Side-chain swaps in a minibinder against a HIRAN domain-containing protein

A phenylalanine on a helix near the end of the target chain offers an aromatic surface in a site otherwise rich in charged residues. Beside it lie a strand with backbone groups open to hydrogen bonding and an acidic helix. The target is a HIRAN domain-containing protein from an unclassified Thioalkalivibrio, possibly just one domain of it, and the binder is a 94-residue minibinder. All structures and binding changes here come from computation, and none has been observed in an experiment.

Target sequence: MPVNERWKVEIPAGYLIFEREFSIAGVQHYKDNFFKAVKKGNVEFRMQAEPGNRHDPNAIAILASRKSFFGRVEKKVGHVPAEIASQIADAKVGDKLVLRPKKLYISDDGFIDLKFDILGPEQLFEQYSTV

Starting binder: NDEEPDEIEAELEAAAGLPDEEYLATLRRLPLKLIRLYTEEEEEEESSSSGSSDEERRRAERLYYLYDFVRERIREFRRRRNRRNRNIYLLSRQ

Structure prediction before any mutation:
Amino acid sequence: MPVNERWKVEIPAGYLIFEREFSIAGVQHYKDNFFKAVKKGNVEFRMQAEPGNRHDPNAIAILASRKSFFGRVEKKVGHVPAEIASQIADAKVGDKLVLRPKKLYISDDGFIDLKFDILGPEQLFEQYSTV
Amino acid sequence: NDEEPDEIEAELEAAAGLPDEEYLATLRRLPLKLIRLYTEEEEEEESSSSGSSDEERRRAERLYYLYDFVRERIREFRRRRNRRNRNIYLLSRQ
């Protein structure tokens, strides 16, 4: 049975949408992590830079975390798409941005499409959008 | 009221004939205005339960289309710059 779920996460005061509804990159390579960590009612997402990534020094991992009895469980579930990651690096705003989960689709055969916004402070929007 | 999107489209159309530096300068001024207009339209649409929701939806879609068009053109300029920089780097290592 296919999964089709949406989050309704409000945008914090003083923040704008820097990127709208992009699909997580590479999630199919992290399916075990995805199913362990991602449960709609008890998951948070964050970005983590991967400067040691040999394929892309601008790579940004997406981590899913949830509370468990022994503290937080945190798993890598994919990456920010490379062009977005490059723009974040060029604008030097990466530590100021947050992920906003939007949609999760899982097909009957297990294909996963997880979509996010990236939000950032309004005063950084021009710096980000114009690099 | 479609005056602002019409004016932005006219500005984009006029700018398309300009040299790349002037075109890019025009493109860079627009994203903040467009995203604010889009956000205002989305908030107005959500608070309305009736009446003009189809017209409000079409306006929001138009504003996002213009935003996305501008953003993608800026990204195209970034891609060109990045290819040039990579080529310069590779030649300098010969």

At the start, Pro31, Leu32 and Ile35 in the binder's second helix gather around that phenylalanine, target Phe125. From the third helix, arginines reach target Glu19, Glu83 and Asp90. Each candidate is built on the working design, meaning the best so far, and is compared with it.

The first candidate combines E46T in the second helix with R93D near the end of the third, and predicted affinity is higher. Binder Glu46 has no lasting contact, whereas the threonine rests against target Lys8 and Glu10 and hydrogen-bonds to Arg100. A short, neutral side chain plausibly suits this patch of mixed charge. Nearby, binder Thr39 and Glu42 engage target Ile17 and binder Glu43 meets target Ile11, although the links from binder Arg28 to target Thr130 and from binder Arg78 to target Ser86 lapse. Position 93 has no steady partner in either form, so the contacts point toward Thr46, but the swaps are not tested apart. Both are kept.

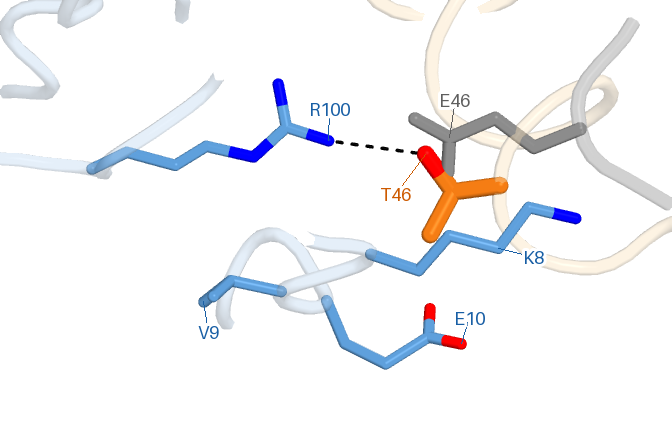
E46T beside target Lys8, Glu10 and Arg100, with the old binder laid onto the new pose, the old side chain gray, the new one orange and target residues blue. These views use one predicted model apiece and draw its polar contacts as dashes; the discussion ignores those that don't recur across predictions.

I35T and E43A, both in the second helix, are predicted to strengthen binding. Binder Ile35 lies against target Leu16, Ile17 and Phe125. Threonine keeps the packing with Leu16 and Phe125 and adds a hydrogen bond to the Ile17 backbone, which may suit a spot where nonpolar side chains border exposed main chain. Binder Ala43 only grazes target Ile11, which the glutamate touches more fully. Binder Arg28 also regains target Thr130, and binder Glu42 forms a salt bridge with target Arg100, while some contacts elsewhere fade. Neither swap can take sole credit, and both enter the working design.

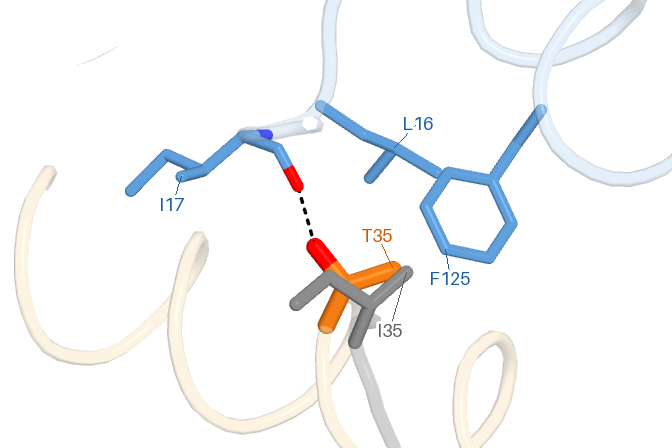
I35T with target Leu16, Ile17 and Phe125.

With R36F and E45H in the second helix, predicted binding is weaker. Binder Arg36 touches target Leu16 and forms a salt bridge with Glu122. Phenylalanine preserves the nonpolar contact but has no charge to offer the glutamate. Binder Glu45 only brushes target Lys8, and histidine there finds no regular partner. The missing salt bridge is therefore the likelier cause, and the pair is dropped.

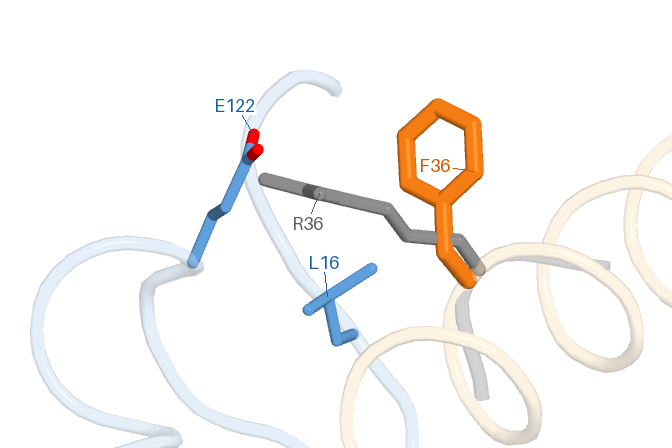
R36F with target Leu16 and Glu122.

The next candidate carries R71H and R78L in the third helix, and predicted affinity is far lower. Binder Arg71 pairs with target Glu19, while binder Arg78 pairs with target Asp90 and lies along Gln87 and Val131. After the swaps the binder sits in a different pose, with its His71 against target Phe125 and its Leu78 against target Glu126 and Thr130. Long, positive side chains seem to hold this helix in register with the acidic surface, though the share of each is unknown. Both arginines stay.

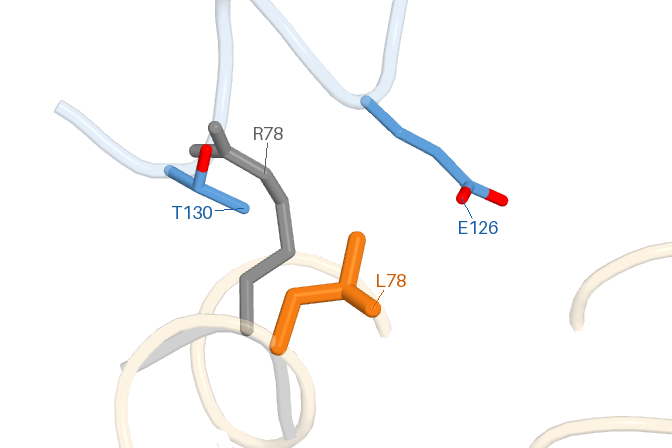
R78L with target Glu126 and Thr130, the old binder laid onto the new pose.

Y64S and Y67I, also in the third helix, make the design more likely to bind, by the model. Serine at binder position 64 keeps the tyrosine's contact with target Arg20. Binder Tyr67 hydrogen-bonds to the backbone of target Phe18, whereas isoleucine merely skims Arg20. The gains appear elsewhere: binder Ser47 bonds to target Glu10, and binder Arg71 and Arg78 bond to the backbones of target Ile17 and Val131, respectively, although binder Thr35 loses its backbone bond. Removing bulky rings may let neighbouring residues settle closer. Both swaps are carried forward.

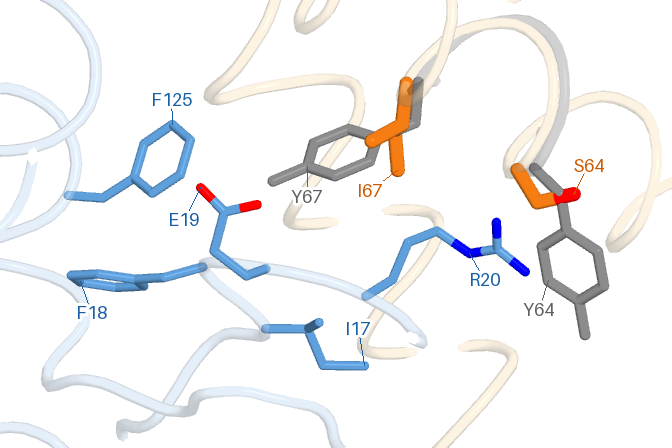
Y64S and Y67I with target Ile17, Phe18, Glu19, Arg20 and Phe125.

R28H, alone in the second helix, leaves predicted affinity about the same. Binder Arg28 hydrogen-bonds to the backbones of target Thr130 and Val131 and leans on Thr130. Histidine retains only the packing, which suggests that these bonds to the end of the target chain add little. The working design keeps its arginine.

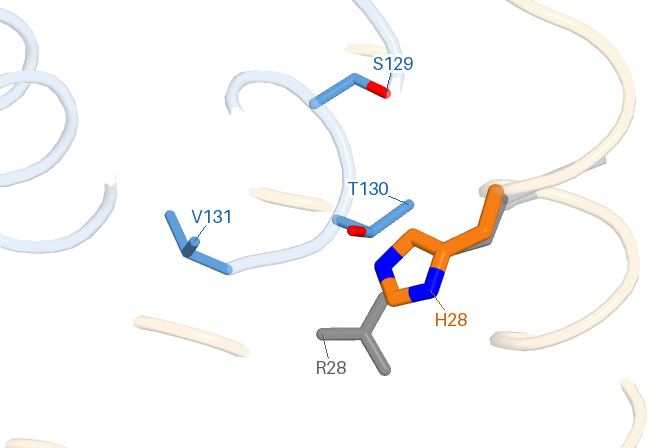
R28H with target Ser129, Thr130 and Val131.

For R36E with E42N, both in the second helix, the predicted effect is strongly negative. In the working design, binder Arg36 pairs with target Glu122, and binder Glu42 lies against target Ile11 and Ile17 while bridging to Arg100 and Lys102, close to the like-charged Asp117. The candidate cannot be placed reliably on the target, so its contacts are unknown. Reversing the charge at position 36 could turn attraction to Glu122 into repulsion, and the asparagine may add to the cost. Neither swap is adopted.

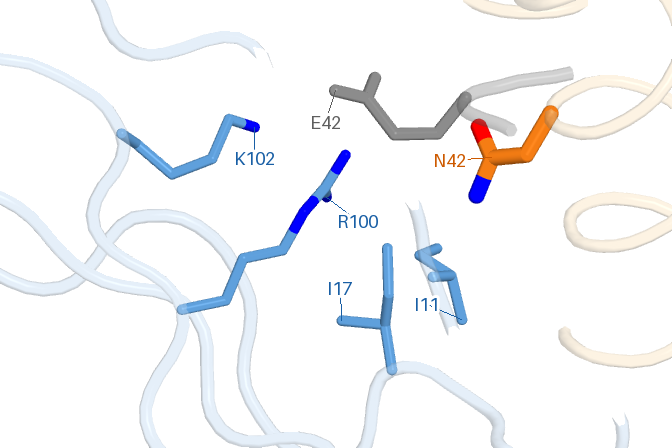
E42N with target Ile11, Ile17, Arg100 and Lys102.

T46Q in the second helix and D68Y in the third are predicted to weaken binding. Glutamine trades the threonine's contacts with target Lys8, Glu10 and Arg100 for a hydrogen bond to the Val9 backbone, and binder Ser47 and Ser48 lose their bonds to the same target loop. Tyrosine gives up both the packing and the salt bridge that binder Asp68 makes with target Arg20, and binder Ser64 also leaves that arginine. The lost charge pair or the longer side chain at 46 could be responsible. The working design is unchanged.

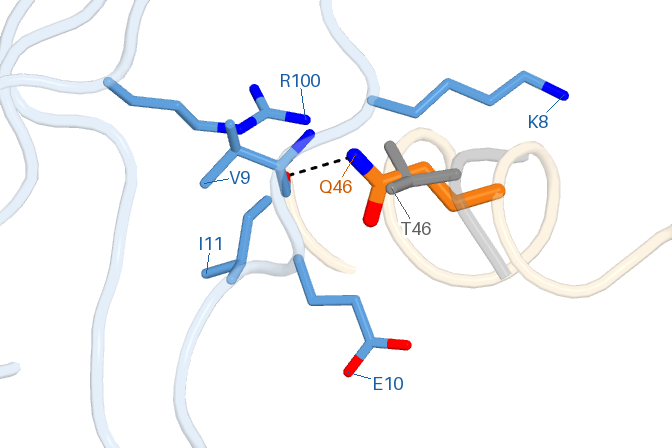
T46Q with target Lys8, Val9, Glu10, Ile11 and Arg100.

A candidate with R28K and T46V in the second helix shows essentially no change in predicted binding. Lysine keeps the packing and backbone bond at target Thr130 but not the bond to Val131. Valine, nearly the shape of threonine, still fits against target Lys8 and Glu10 but has no hydroxyl for Arg100. The loop bonds from binder Ser47 and Ser48 disappear as well. A compact, branched shape at 46 thus appears to matter more than these hydrogen bonds. The swaps are not retained.

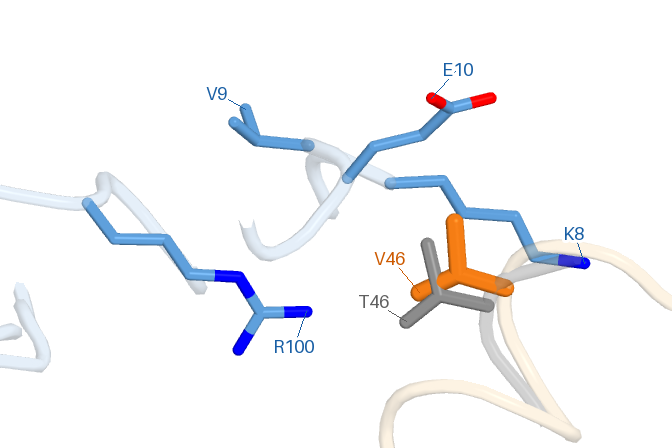
T46V with target Lys8, Val9, Glu10 and Arg100.

S49P, in the binder loop after the second helix, has a roughly neutral predicted effect. Neither serine nor proline stays in contact with the target, and the loop seems to tolerate the more restricted backbone. Serine remains.

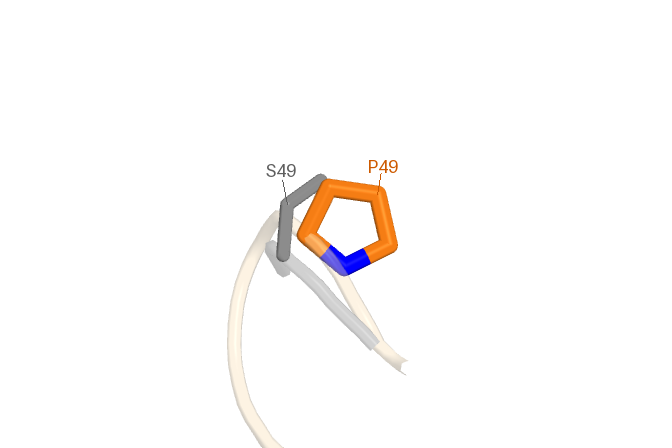
S49P, with no target residue near enough to be drawn.

With L32V and A43G in the second helix, the design is less likely to bind, by the model. Valine touches target Phe125 as leucine does, and glycine, like alanine, is at the edge of contact with target Ile11. The backbone bond from binder Ser48 to target Lys8 goes, but it also goes with R28K and T46V at no evident cost, so the contacts do not explain the result. Valine and glycine both favor helices less than the residues they replace, which could unsettle this one. The pair is set aside.

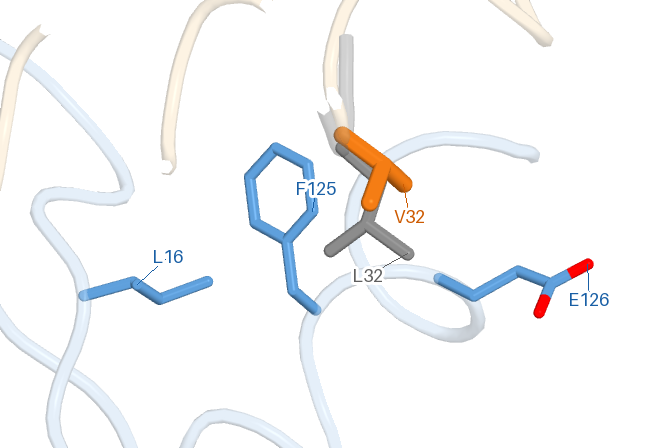
L32V with target Leu16, Phe125 and Glu126.

Pairing T39V in the second helix with R78F in the third makes predicted binding much weaker. Binder Thr39 nestles among target Ile11, Leu16 and Ile17 and hydrogen-bonds to the Ile17 backbone. Binder Arg78 bridges to target Asp90, bonds to Ser86 and the Val131 backbone, and touches Gln87. The model finds no dependable arrangement for the new complex, so no new contacts can be read. Valine lacks the hydroxyl and phenylalanine lacks the charge, and either loss may matter. Both swaps are discarded.

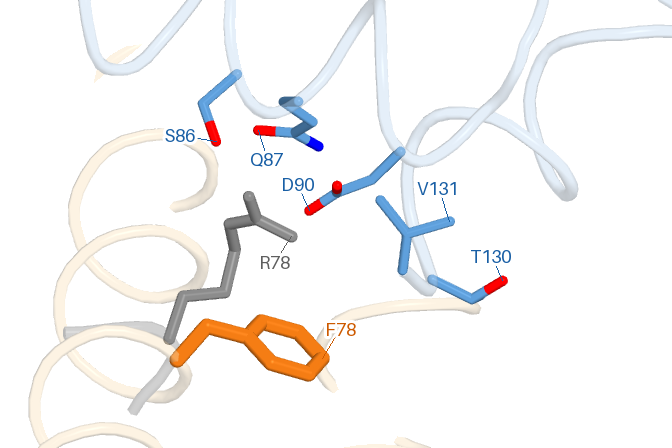
R78F with target Ser86, Gln87, Asp90 and Val131, the variant laid onto the earlier design's pose.

The single swap P31N in the second helix gives higher predicted affinity. Proline and asparagine both sit against target Phe125, and no new contact appears. Binder Arg36 actually leaves target Leu16, and binder Ser47 and Arg78 lose their bonds to target Glu10 and Val131. The gain belongs to this swap, but the contacts do not account for it. One possibility is that restoring the backbone amide hydrogen, which proline lacks, makes the helix more regular. Asn31 joins the working design.

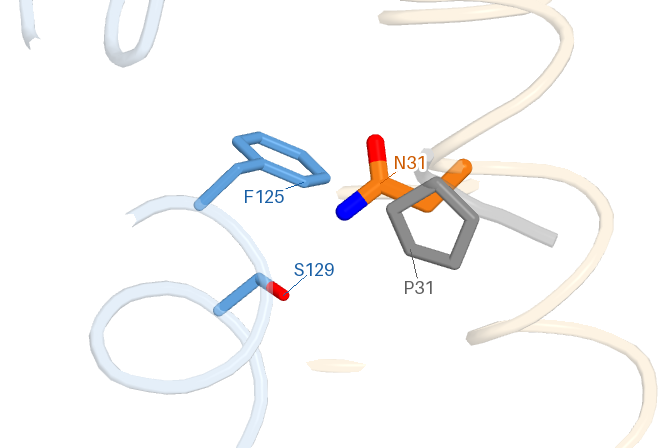
P31N with target Phe125 and Ser129.

With E42S in the second helix, predicted affinity holds about level. Binder Glu42 touches target Ile11 and Ile17 and forms salt bridges with Arg100 and Lys102, while serine offers just a hydrogen bond to Arg100. The bridges may do little more than repay the cost of stripping water from a carboxylate. This also suggests that charge loss at 42 does not by itself explain the outcome of R36E with E42N. Glutamate stays.

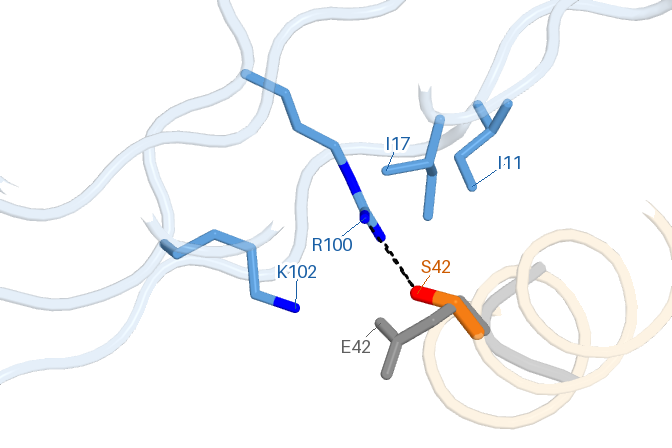
E42S with target Ile11, Ile17, Arg100 and Lys102.

R28K in the second helix and N82E in the third leave the design about as likely to bind, by the model. Lysine touches target Thr130, this time without the arginine's backbone bond. Binder Asn82 has no persistent contact, and glutamate brings a like charge near target Asp90. Meanwhile binder Arg78 exchanges its bond to target Ser86 for one to the Val131 backbone. This rim of the interface seems forgiving, perhaps because water screens the repulsion. Neither swap is carried forward.

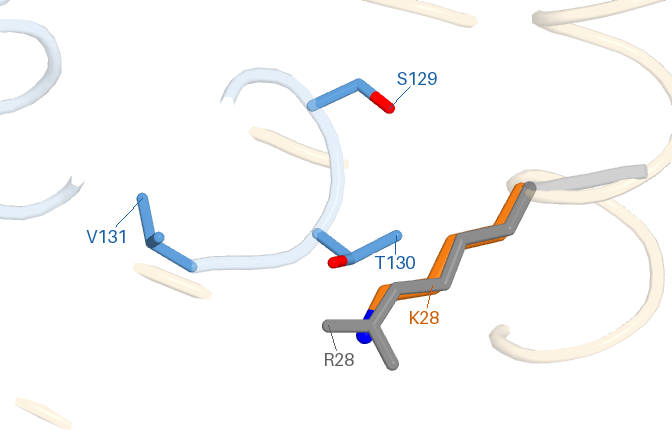
R28K with target Ser129, Thr130 and Val131.

Combining E42S in the second helix with R78K in the third makes no clear difference to predicted binding. Serine again replaces the glutamate's contacts with a bond to target Arg100. Lysine loses the arginine's bond to target Ser86 but keeps the salt bridge with Asp90 and bonds to Gln87 and the Val131 backbone. Set beside the candidates with leucine or phenylalanine at 78, this suggests that positive charge is the useful feature, although every swap there comes with a companion. The working design stands.

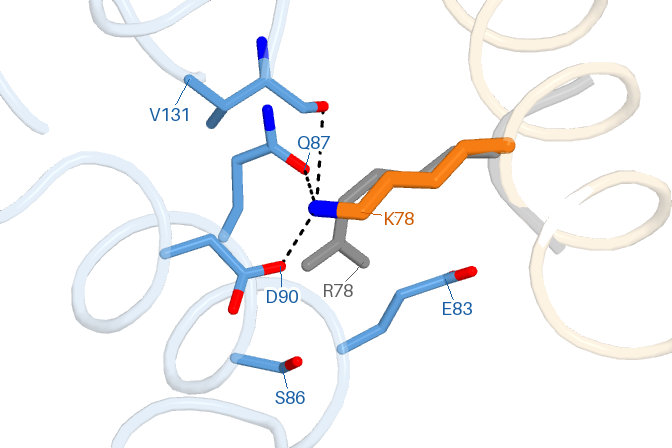
R78K with target Ser86, Gln87, Asp90 and Val131.

The best design overall is the one completed by P31N, which also carries I35T, E43A, E46T, Y64S, Y67I and R93D. Its predicted affinity is far higher than that of the starting binder, and its interface is modelled with confidence.

Final binder: NDEEPDEIEAELEAAAGLPDEEYLATLRRLNLKLTRLYTEEEAEETSSSSGSSDEERRRAERLSYLIDFVRERIREFRRRRNRRNRNIYLLSDQ

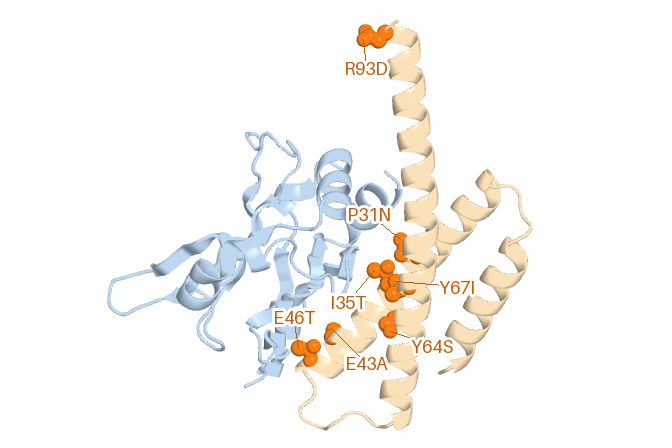
The whole final complex, with the target pale blue, the binder pale orange and side chains that differ from the start shown as orange spheres.

The predictions favor a binder whose second helix covers the target's nonpolar residues with mostly modest side chains. Binder Asn31, Leu32 and Thr35 surround target Phe125, and binder Thr39 combines packing with a bond to the backbone of target Ile17. Binder position 46 suits a compact, branched residue, threonine or valine, while 42 accepts glutamate or serine facing target Arg100. Around this core, the predictions favor complementary charge: binder Arg36 opposite target Glu122, binder Asp68 opposite target Arg20, and arginine or lysine at binder position 78 opposite target Asp90. Binder Arg71 bonds to the target strand's backbone, and binder Arg75 and Arg79 pair with target Glu19 and Glu83, though those last two positions are never varied.

Binder positions 28, 49 and 82 tolerate the swaps tried. The changes to avoid, each inferred from paired swaps, are removing or reversing the charge at 36, placing nonpolar residues at 39 or 78, giving up Arg71 or Asp68, lengthening the side chain at 46, and introducing poor helix formers at 32 and 43. At 31, where the swap is tested alone, the predictions favor asparagine over proline.